The target is a YtfJ family protein from Gallibacterium. The site addressed here combines helical surface with neighbouring loops, and the binder is a helical miniprotein of 71 residues.

Target sequence: MKRVRQLFMLSLVFPFSAMAHNLTVGQAPIAVNNVQSGEIILNGDKVQYQAWNSNTLAGKVRVVQHMAGRISVKSMNDPLMDKIKAAHFPHDKYQTTTIVNVADATLGMSSMAKSKTEKGKKEFPYTSVIVDENGKVKNAWQLRPENSLILVLDKQGKVQFAKEGKLSDAENKQVVDLVSKLIQQ

Starting binder sequence: QHLPLTDEERAFLEQFDRDYERMYRRMQRARARGASPEALAQMDDDFFEEVFNDPFLKRRPDLARLVERYR

The two are predicted to dock like this:
Amino acid sequence: MKRVRQLFMLSLVFPFSAMAHNLTVGQAPIAVNNVQSGEIILNGDKVQYQAWNSNTLAGKVRVVQHMAGRISVKSMNDPLMDKIKAAHFPHDKYQTTTIVNVADATLGMSSMAKSKTEKGKKEFPYTSVIVDENGKVKNAWQLRPENSLILVLDKQGKVQFAKEGKLSDAENKQVVDLVSKLIQQ
Amino acid sequence: QHLPLTDEERAFLEQFDRDYERMYRRMQRARARGASPEALAQMDDDFFEEVFNDPFLKRRPDLARLVERYR
């Protein structure tokens, strides 16, 4: 009787957490193709867009930040992203990837969210930055609307960590240590 | 380079997002009832005037600049 109750309580917690998104540790994310506007490509001072496919996430260790184009969401995991920048991971082995969901931008502010995203790419040109006009990535990965995701991928593009919302300080350390370990493999 | 936001500052920005969307829906309804472009622009201006007059934001000029740049 006690074992059945304890198993039931653990099952209730675990299935709800697993059903929040479909990013499964040890697997590649569900493929997303032809994301538009797509990836920001800088040509001097000019911004160009290239339609983006998620299979390009393989090849480097990545922290992927997927976020709604809202001022409150954009800043949510800045403490983590600042630690990643300060770690100075080698660009031949690591790349930060940022996916901005403009479909969930603050109502009335979609063009500003896109413009701000372009400015961010110019400020940090070594990052990969994707603009998703239609929420295609959010829908494919079953992400919560108006929120943030932190995702860690290994060099094969397989999920090693995934969490929606604000990471704790302990989780920030966990992500930094995980990236450091993955880079060495 | 961005300074980390406190939990209070993040909560302020979350409330800002909700308040702007509520105001924008009022603008859309006013437009549907024939409000002039000038009246709609005044609604937007009044919203930001109230935001920048908030004592929380006045004490935090870096946060105020972040909100200003997002406009």

On the target, one part of the site runs from Arg70 into a helical stretch that includes Ile71, Ser72, Ser75 and Met76. Another is a loop bearing Thr106, Leu107, Gly108 and Met109. The binder lays its first helix across both, while its fourth helix approaches the target's Ile71 and Met109. All structures and effects described here are computed predictions, and none has been confirmed by experiment. Each mutant is compared with the parent sequence, meaning the best design up to that point.

The first mutant carries D17Q, and its predicted effect is negative. In the parent sequence, Asp17 on the binder's first helix forms hydrogen bonds with the target's Ser72 and Thr106. Glutamine can also form hydrogen bonds, but it is longer and uncharged, and this mutant cannot be placed reliably on the target. The two hydroxyl groups may prefer a charged acceptor. Asp17 stays.

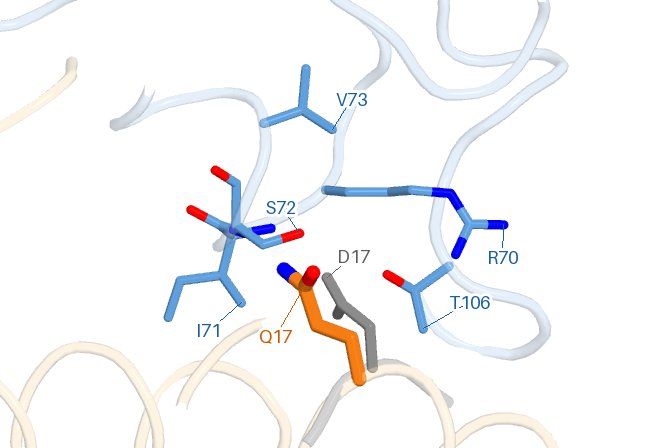
D17Q overlaid on the parent's pose, with the old side chain in gray, the new one in orange, and target residues including Arg70, Ser72 and Thr106 in blue. The close-ups each come from a single predicted structure, whose polar contacts are dashed; the description keeps to bonds found in a majority of the models.

Combining F16S with Y70R has a negative predicted effect. The binder's Phe16 rests against the target's Ile71, while Tyr70, on the fourth helix, contacts the target's Arg70, Ile71 and Met109 and hydrogen-bonds to the backbone of Gly69. The mutant has no dependable bound structure. Stripping two aromatic rings from around Ile71 probably costs hydrophobic packing, although the loss cannot be divided between the mutations. Neither is kept.

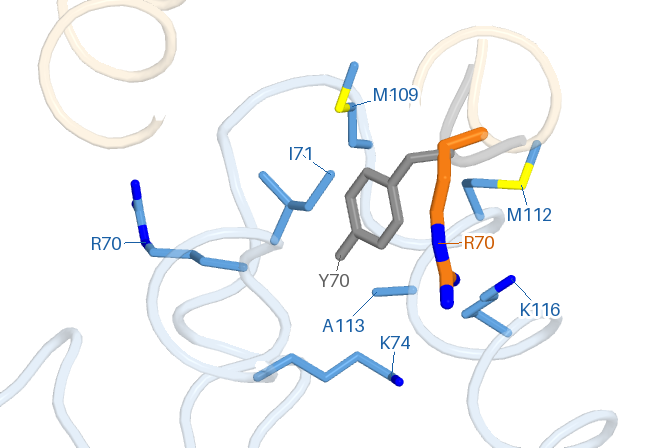
Y70R overlaid on the parent's pose, near the target's Arg70, Ile71, Lys74, Met109 and Lys116.

For R10Q, the predicted effect is strongly positive. The binder's Arg10, on the first helix, lies against the target's Met76, but it also brings a positive charge close to the target's Lys166. Neutral Gln10 avoids that repulsion and hydrogen-bonds to the backbone of the target's Ser72. Elsewhere, the binder's His2 gains contact with the target's Asp82, and its Asp17 gains a salt bridge to the target's Arg70. Relieving the like-charge pairing plausibly lets the binder settle more comfortably. This mutant becomes the parent sequence.

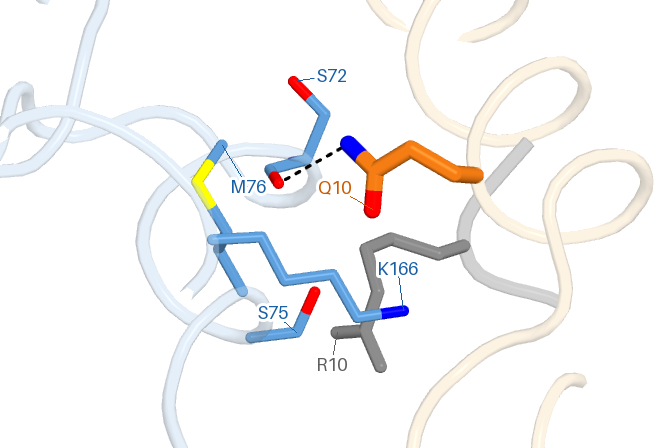
R10Q with the target's Ser72, Ser75, Met76 and Lys166.

The next mutant pairs H2K with R69K, and the prediction is negative. His2, in the binder's opening loop, contacts the target's Asp78 and Asp82 and hydrogen-bonds to the latter, whereas Lys2 only grazes them. At binder position 69, either residue makes the same backbone hydrogen bond to the target's Lys116. The contacts therefore point toward H2K as the cause, without isolating it. An opposite charge does not guarantee a useful contact, and the parent sequence is retained.

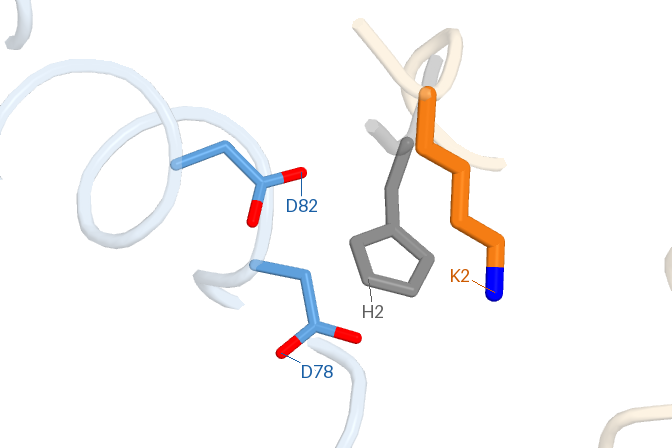
H2K beside the target's Asp78 and Asp82.

D17M together with Y70R gives a strongly negative predicted effect. In the parent sequence, Asp17 ties together the target's Arg70, Ser72 and Thr106, and Tyr70 lies against the target's Ile71, Lys74 and Met109. No convincing placement emerges for the mutant. Methionine cannot reproduce the polar network, and arginine brings positive charge to a patch that already holds a lysine, so both mutations may contribute. Both are dropped.

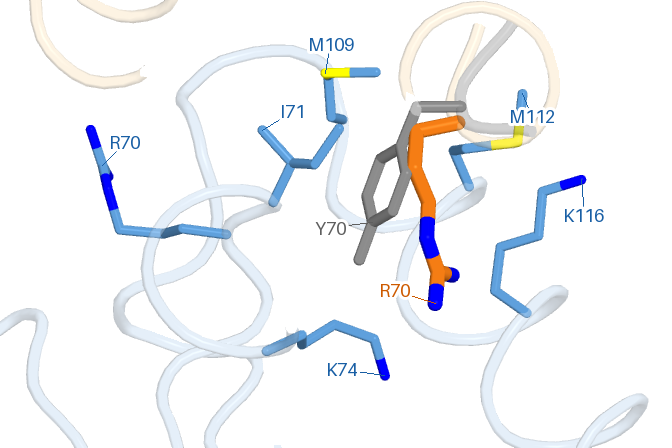
Y70R superimposed on the parent's pose, with the target's Ile71, Lys74, Met109, Met112 and Lys116.

With Y24I, the predicted effect is strongly negative. Tyr24, farther along the binder's first helix, covers Leu107 and Gly108 in the target's loop, and with isoleucine the complex is no longer predicted with confidence. Glycine has no side chain, so it leaves backbone accessible for a flat ring to lie on. A shorter, branched residue probably cannot cover that surface, even though it is hydrophobic. Tyr24 remains.

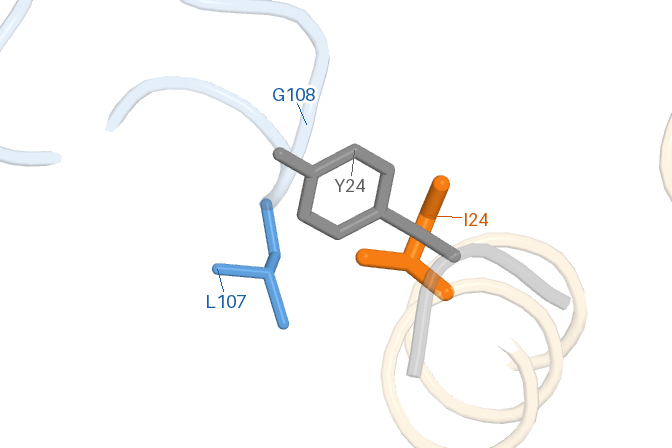
Y24I next to the target's Leu107 and Gly108.

Y20R also produces a large negative effect in the prediction. The binder's Tyr20 sits one helical turn from Tyr24 and contacts the target's Thr106, Gly108 and Met109. Arg20 still reaches Thr106 and Met109 but loses Gly108. A flexible, charged chain can evidently touch much of the same surface, yet it seems a poor substitute for the broad face of a ring. The mutation is set aside.

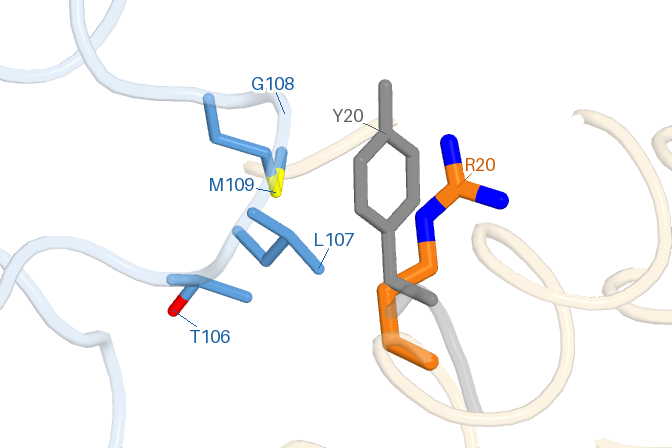
Y20R with the target's Thr106, Leu107, Gly108 and Met109.

The charge reversal E14K is predicted to be neutral. Both glutamate and lysine at this first-helix position only brush the target's Ser72, which may explain the tolerance. The mutant does lose the hydrogen bond from the binder's Gln10 to the Ser72 backbone and the salt bridge from its Asp17 to the target's Arg70, suggesting that neither is essential. With no gain, the parent sequence is unchanged.

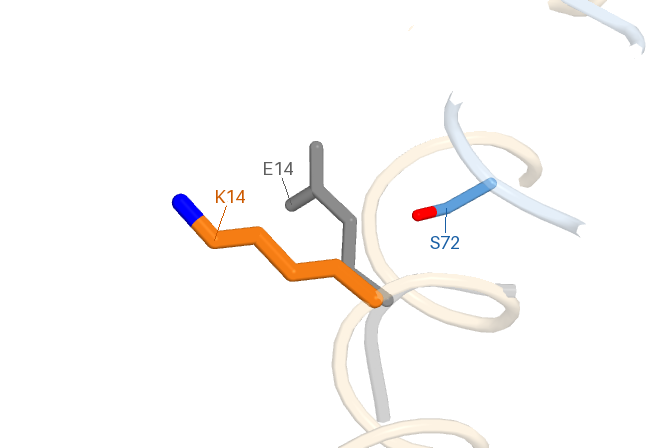
E14K beside the target's Ser72.

D17E likewise leaves the prediction about where it was. The binder's Glu17 keeps the salt bridge to the target's Arg70 and the hydrogen bonds to Ser72, and it trades the bond to Thr106 for one to the backbone of Ile71. Compare this with glutamine, which is similar in length but had a negative effect in the starting design. The carboxylate appears to matter more than the exact reach. Asp17 is carried forward.

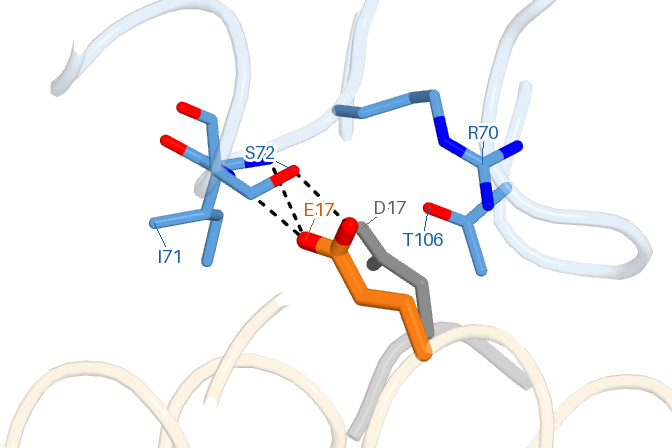
D17E among the target's Arg70, Ile71, Ser72 and Thr106.

The predicted effect of Y24E is strongly negative. The binder's ring no longer covers the target's Leu107 and Gly108, and the mutant's position on the target becomes uncertain. Glutamate offers little nonpolar surface and is costly to remove from water. Since isoleucine also fared badly, the missing ring is a likelier common cause than the added charge. The parent sequence keeps its tyrosine.

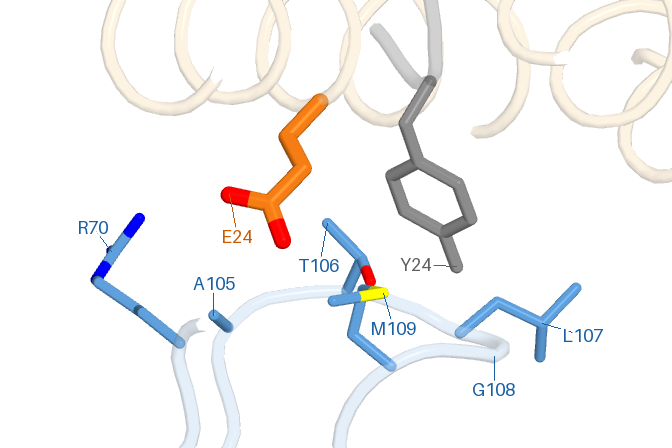
Y24E with the target's Arg70 and the loop from Ala105 to Met109.

A mutant with both R18K and Y24Q is strongly negative in the prediction. The binder's Arg18 has no consistent contact with the target, whereas Tyr24 lies on the target's Leu107 and Gly108. No reliable complex is obtained after the change. Y24Q is the more plausible cause, given the other substitutions at that position, although R18K is not tested alone. Neither is adopted.

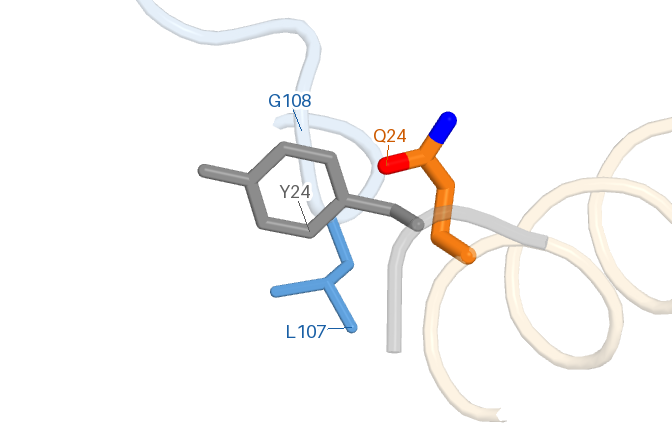
Y24Q beside the target's Leu107 and Gly108.

L66F has a negative predicted effect. Leu66, on the binder's fourth helix, touches the target's Ile71. Phe66 keeps that contact and also reaches the target's Ser75, to which the binder's Gln10 now hydrogen-bonds. However, the binder's opening loop loses backbone hydrogen bonds from His2 to the target's Asp82 and from Leu5 to the target's Lys166, along with the packing of Pro4 against the target's Pro79. The larger side chain may shift the binder, so that a local gain costs more elsewhere. Leu66 is retained.

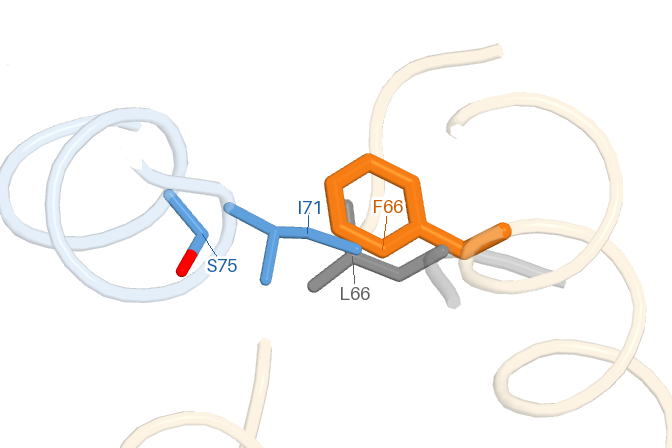
L66F with the target's Ile71 and Ser75.

For D44R, the predicted effect is positive. Asp44, on the binder's second helix, makes no lasting contact with the target, and Arg44 only skims the target's Met112. The binder's Gln10 also loses its hydrogen bond to the backbone of the target's Ser72. These contacts do not explain the improvement. D44R joins R10Q in the parent sequence.

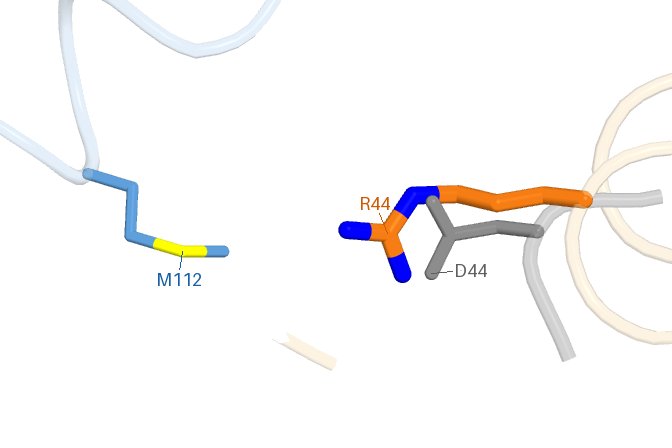
D44R near the target's Met112.

Introducing F16Y and E21L together has a large negative predicted effect. The binder's Phe16 sits against the target's Ile71 and Met109. Its Glu21 forms a salt bridge with the target's Arg70, lies along Thr106 and Leu107, and hydrogen-bonds to the Leu107 backbone. The mutant finds no trustworthy position on the target. Leucine can make neither polar interaction, and tyrosine adds a hydroxyl to a nonpolar contact, so either mutation could be responsible. Both are discarded.

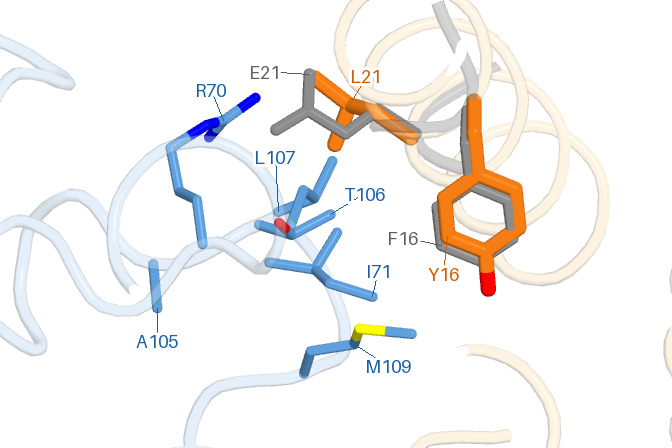
E21L and F16Y overlaid on the parent's pose, with the target's Arg70, Ile71, Thr106, Leu107 and Met109.

When Y24E is combined with Y70R, the prediction is strongly negative. In the current parent sequence, Tyr24 covers the target's Leu107 and Gly108, and Tyr70 nestles among the target's Ile71, Met109, Met112 and Lys116. The bound arrangement is again uncertain. Y24E was already very damaging alone, so this mutant says little about position 70 itself. The parent sequence stands.

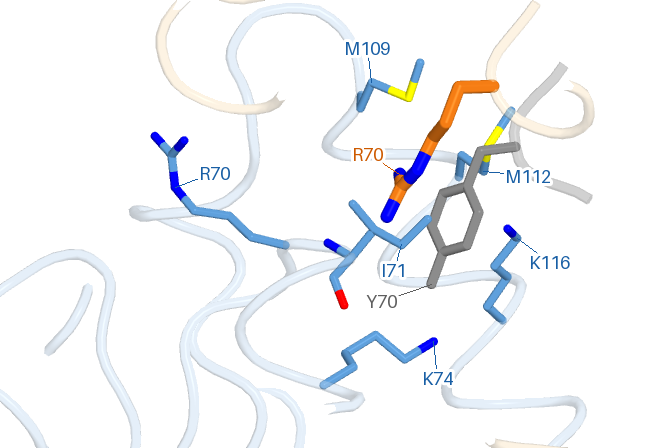
Y70R among target residues including Ile71, Met109, Met112 and Lys116.

E14S with R69E yields a positive predicted effect. The binder's Ser14, like the glutamate it replaces, makes only glancing contact with the target's Ser72. On the fourth helix, Glu69 keeps the backbone hydrogen bond to the target's Lys116 and adds a salt bridge to it, while the binder's Asp17 loses its packing against the target's Arg70. Replacing a like charge with an opposite one beside Lys116 is the likeliest source of the gain, although neither mutation is tested alone. Both are kept.

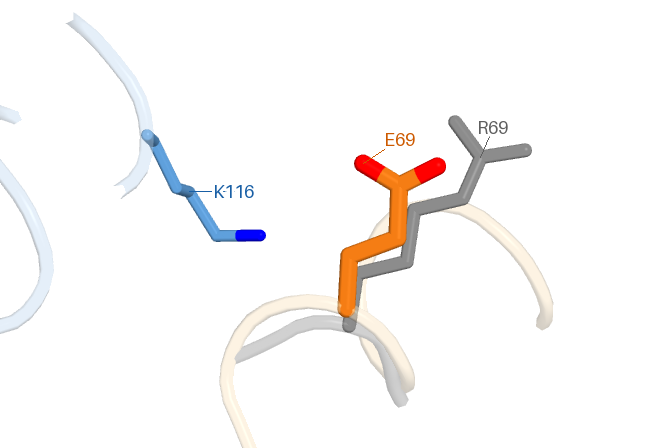
R69E beside the target's Lys116.

The best design overall carries R10Q, E14S, D44R and R69E. It ranks far above the starting design in the predictions, and its interface is modelled with confidence.

Final binder sequence: QHLPLTDEEQAFLSQFDRDYERMYRRMQRARARGASPEALAQMRDDFFEEVFNDPFLKRRPDLARLVEEYR

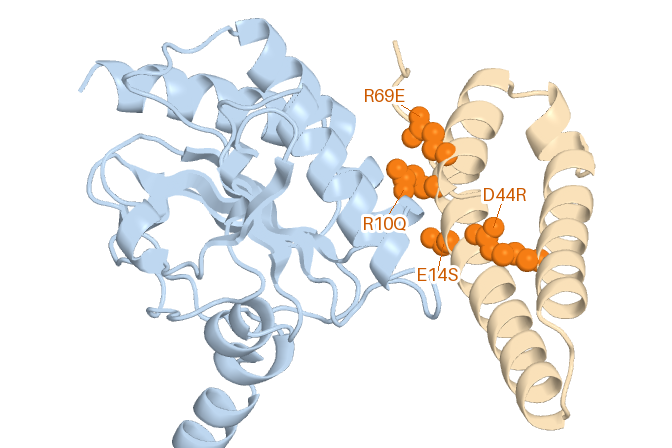
The whole final complex, with the target in pale blue, the binder in pale orange, and the side chains that differ from the start as orange spheres.

Against this target, the predictions favor a binder whose first helix presents aromatic rings at positions 20 and 24 to the target loop from Thr106 to Met109. They also favor a carboxylate at position 17, either aspartate or glutamate, facing the target's Ser72. Around the target's Ile71, the best design packs Leu13, Phe16, Leu66 and Tyr70, and its Glu21 links the target's Arg70 to the Leu107 backbone. The evidence for these is uneven, since binder position 13 is never varied and positions 16, 21 and 70 change only in double mutants.

At the edges, the predictions favor side chains that suit the target's lysines: a neutral polar residue at binder position 10 near Lys166, and probably an acidic one at position 69 near Lys116. Arginine is preferred to aspartate at position 44, for reasons that remain unclear. The changes to avoid, as modelled, are replacing the rings at 20 and 24 with nonaromatic side chains, removing the charge at 17, enlarging Leu66 to phenylalanine, and placing positive charge next to the target's Lys166.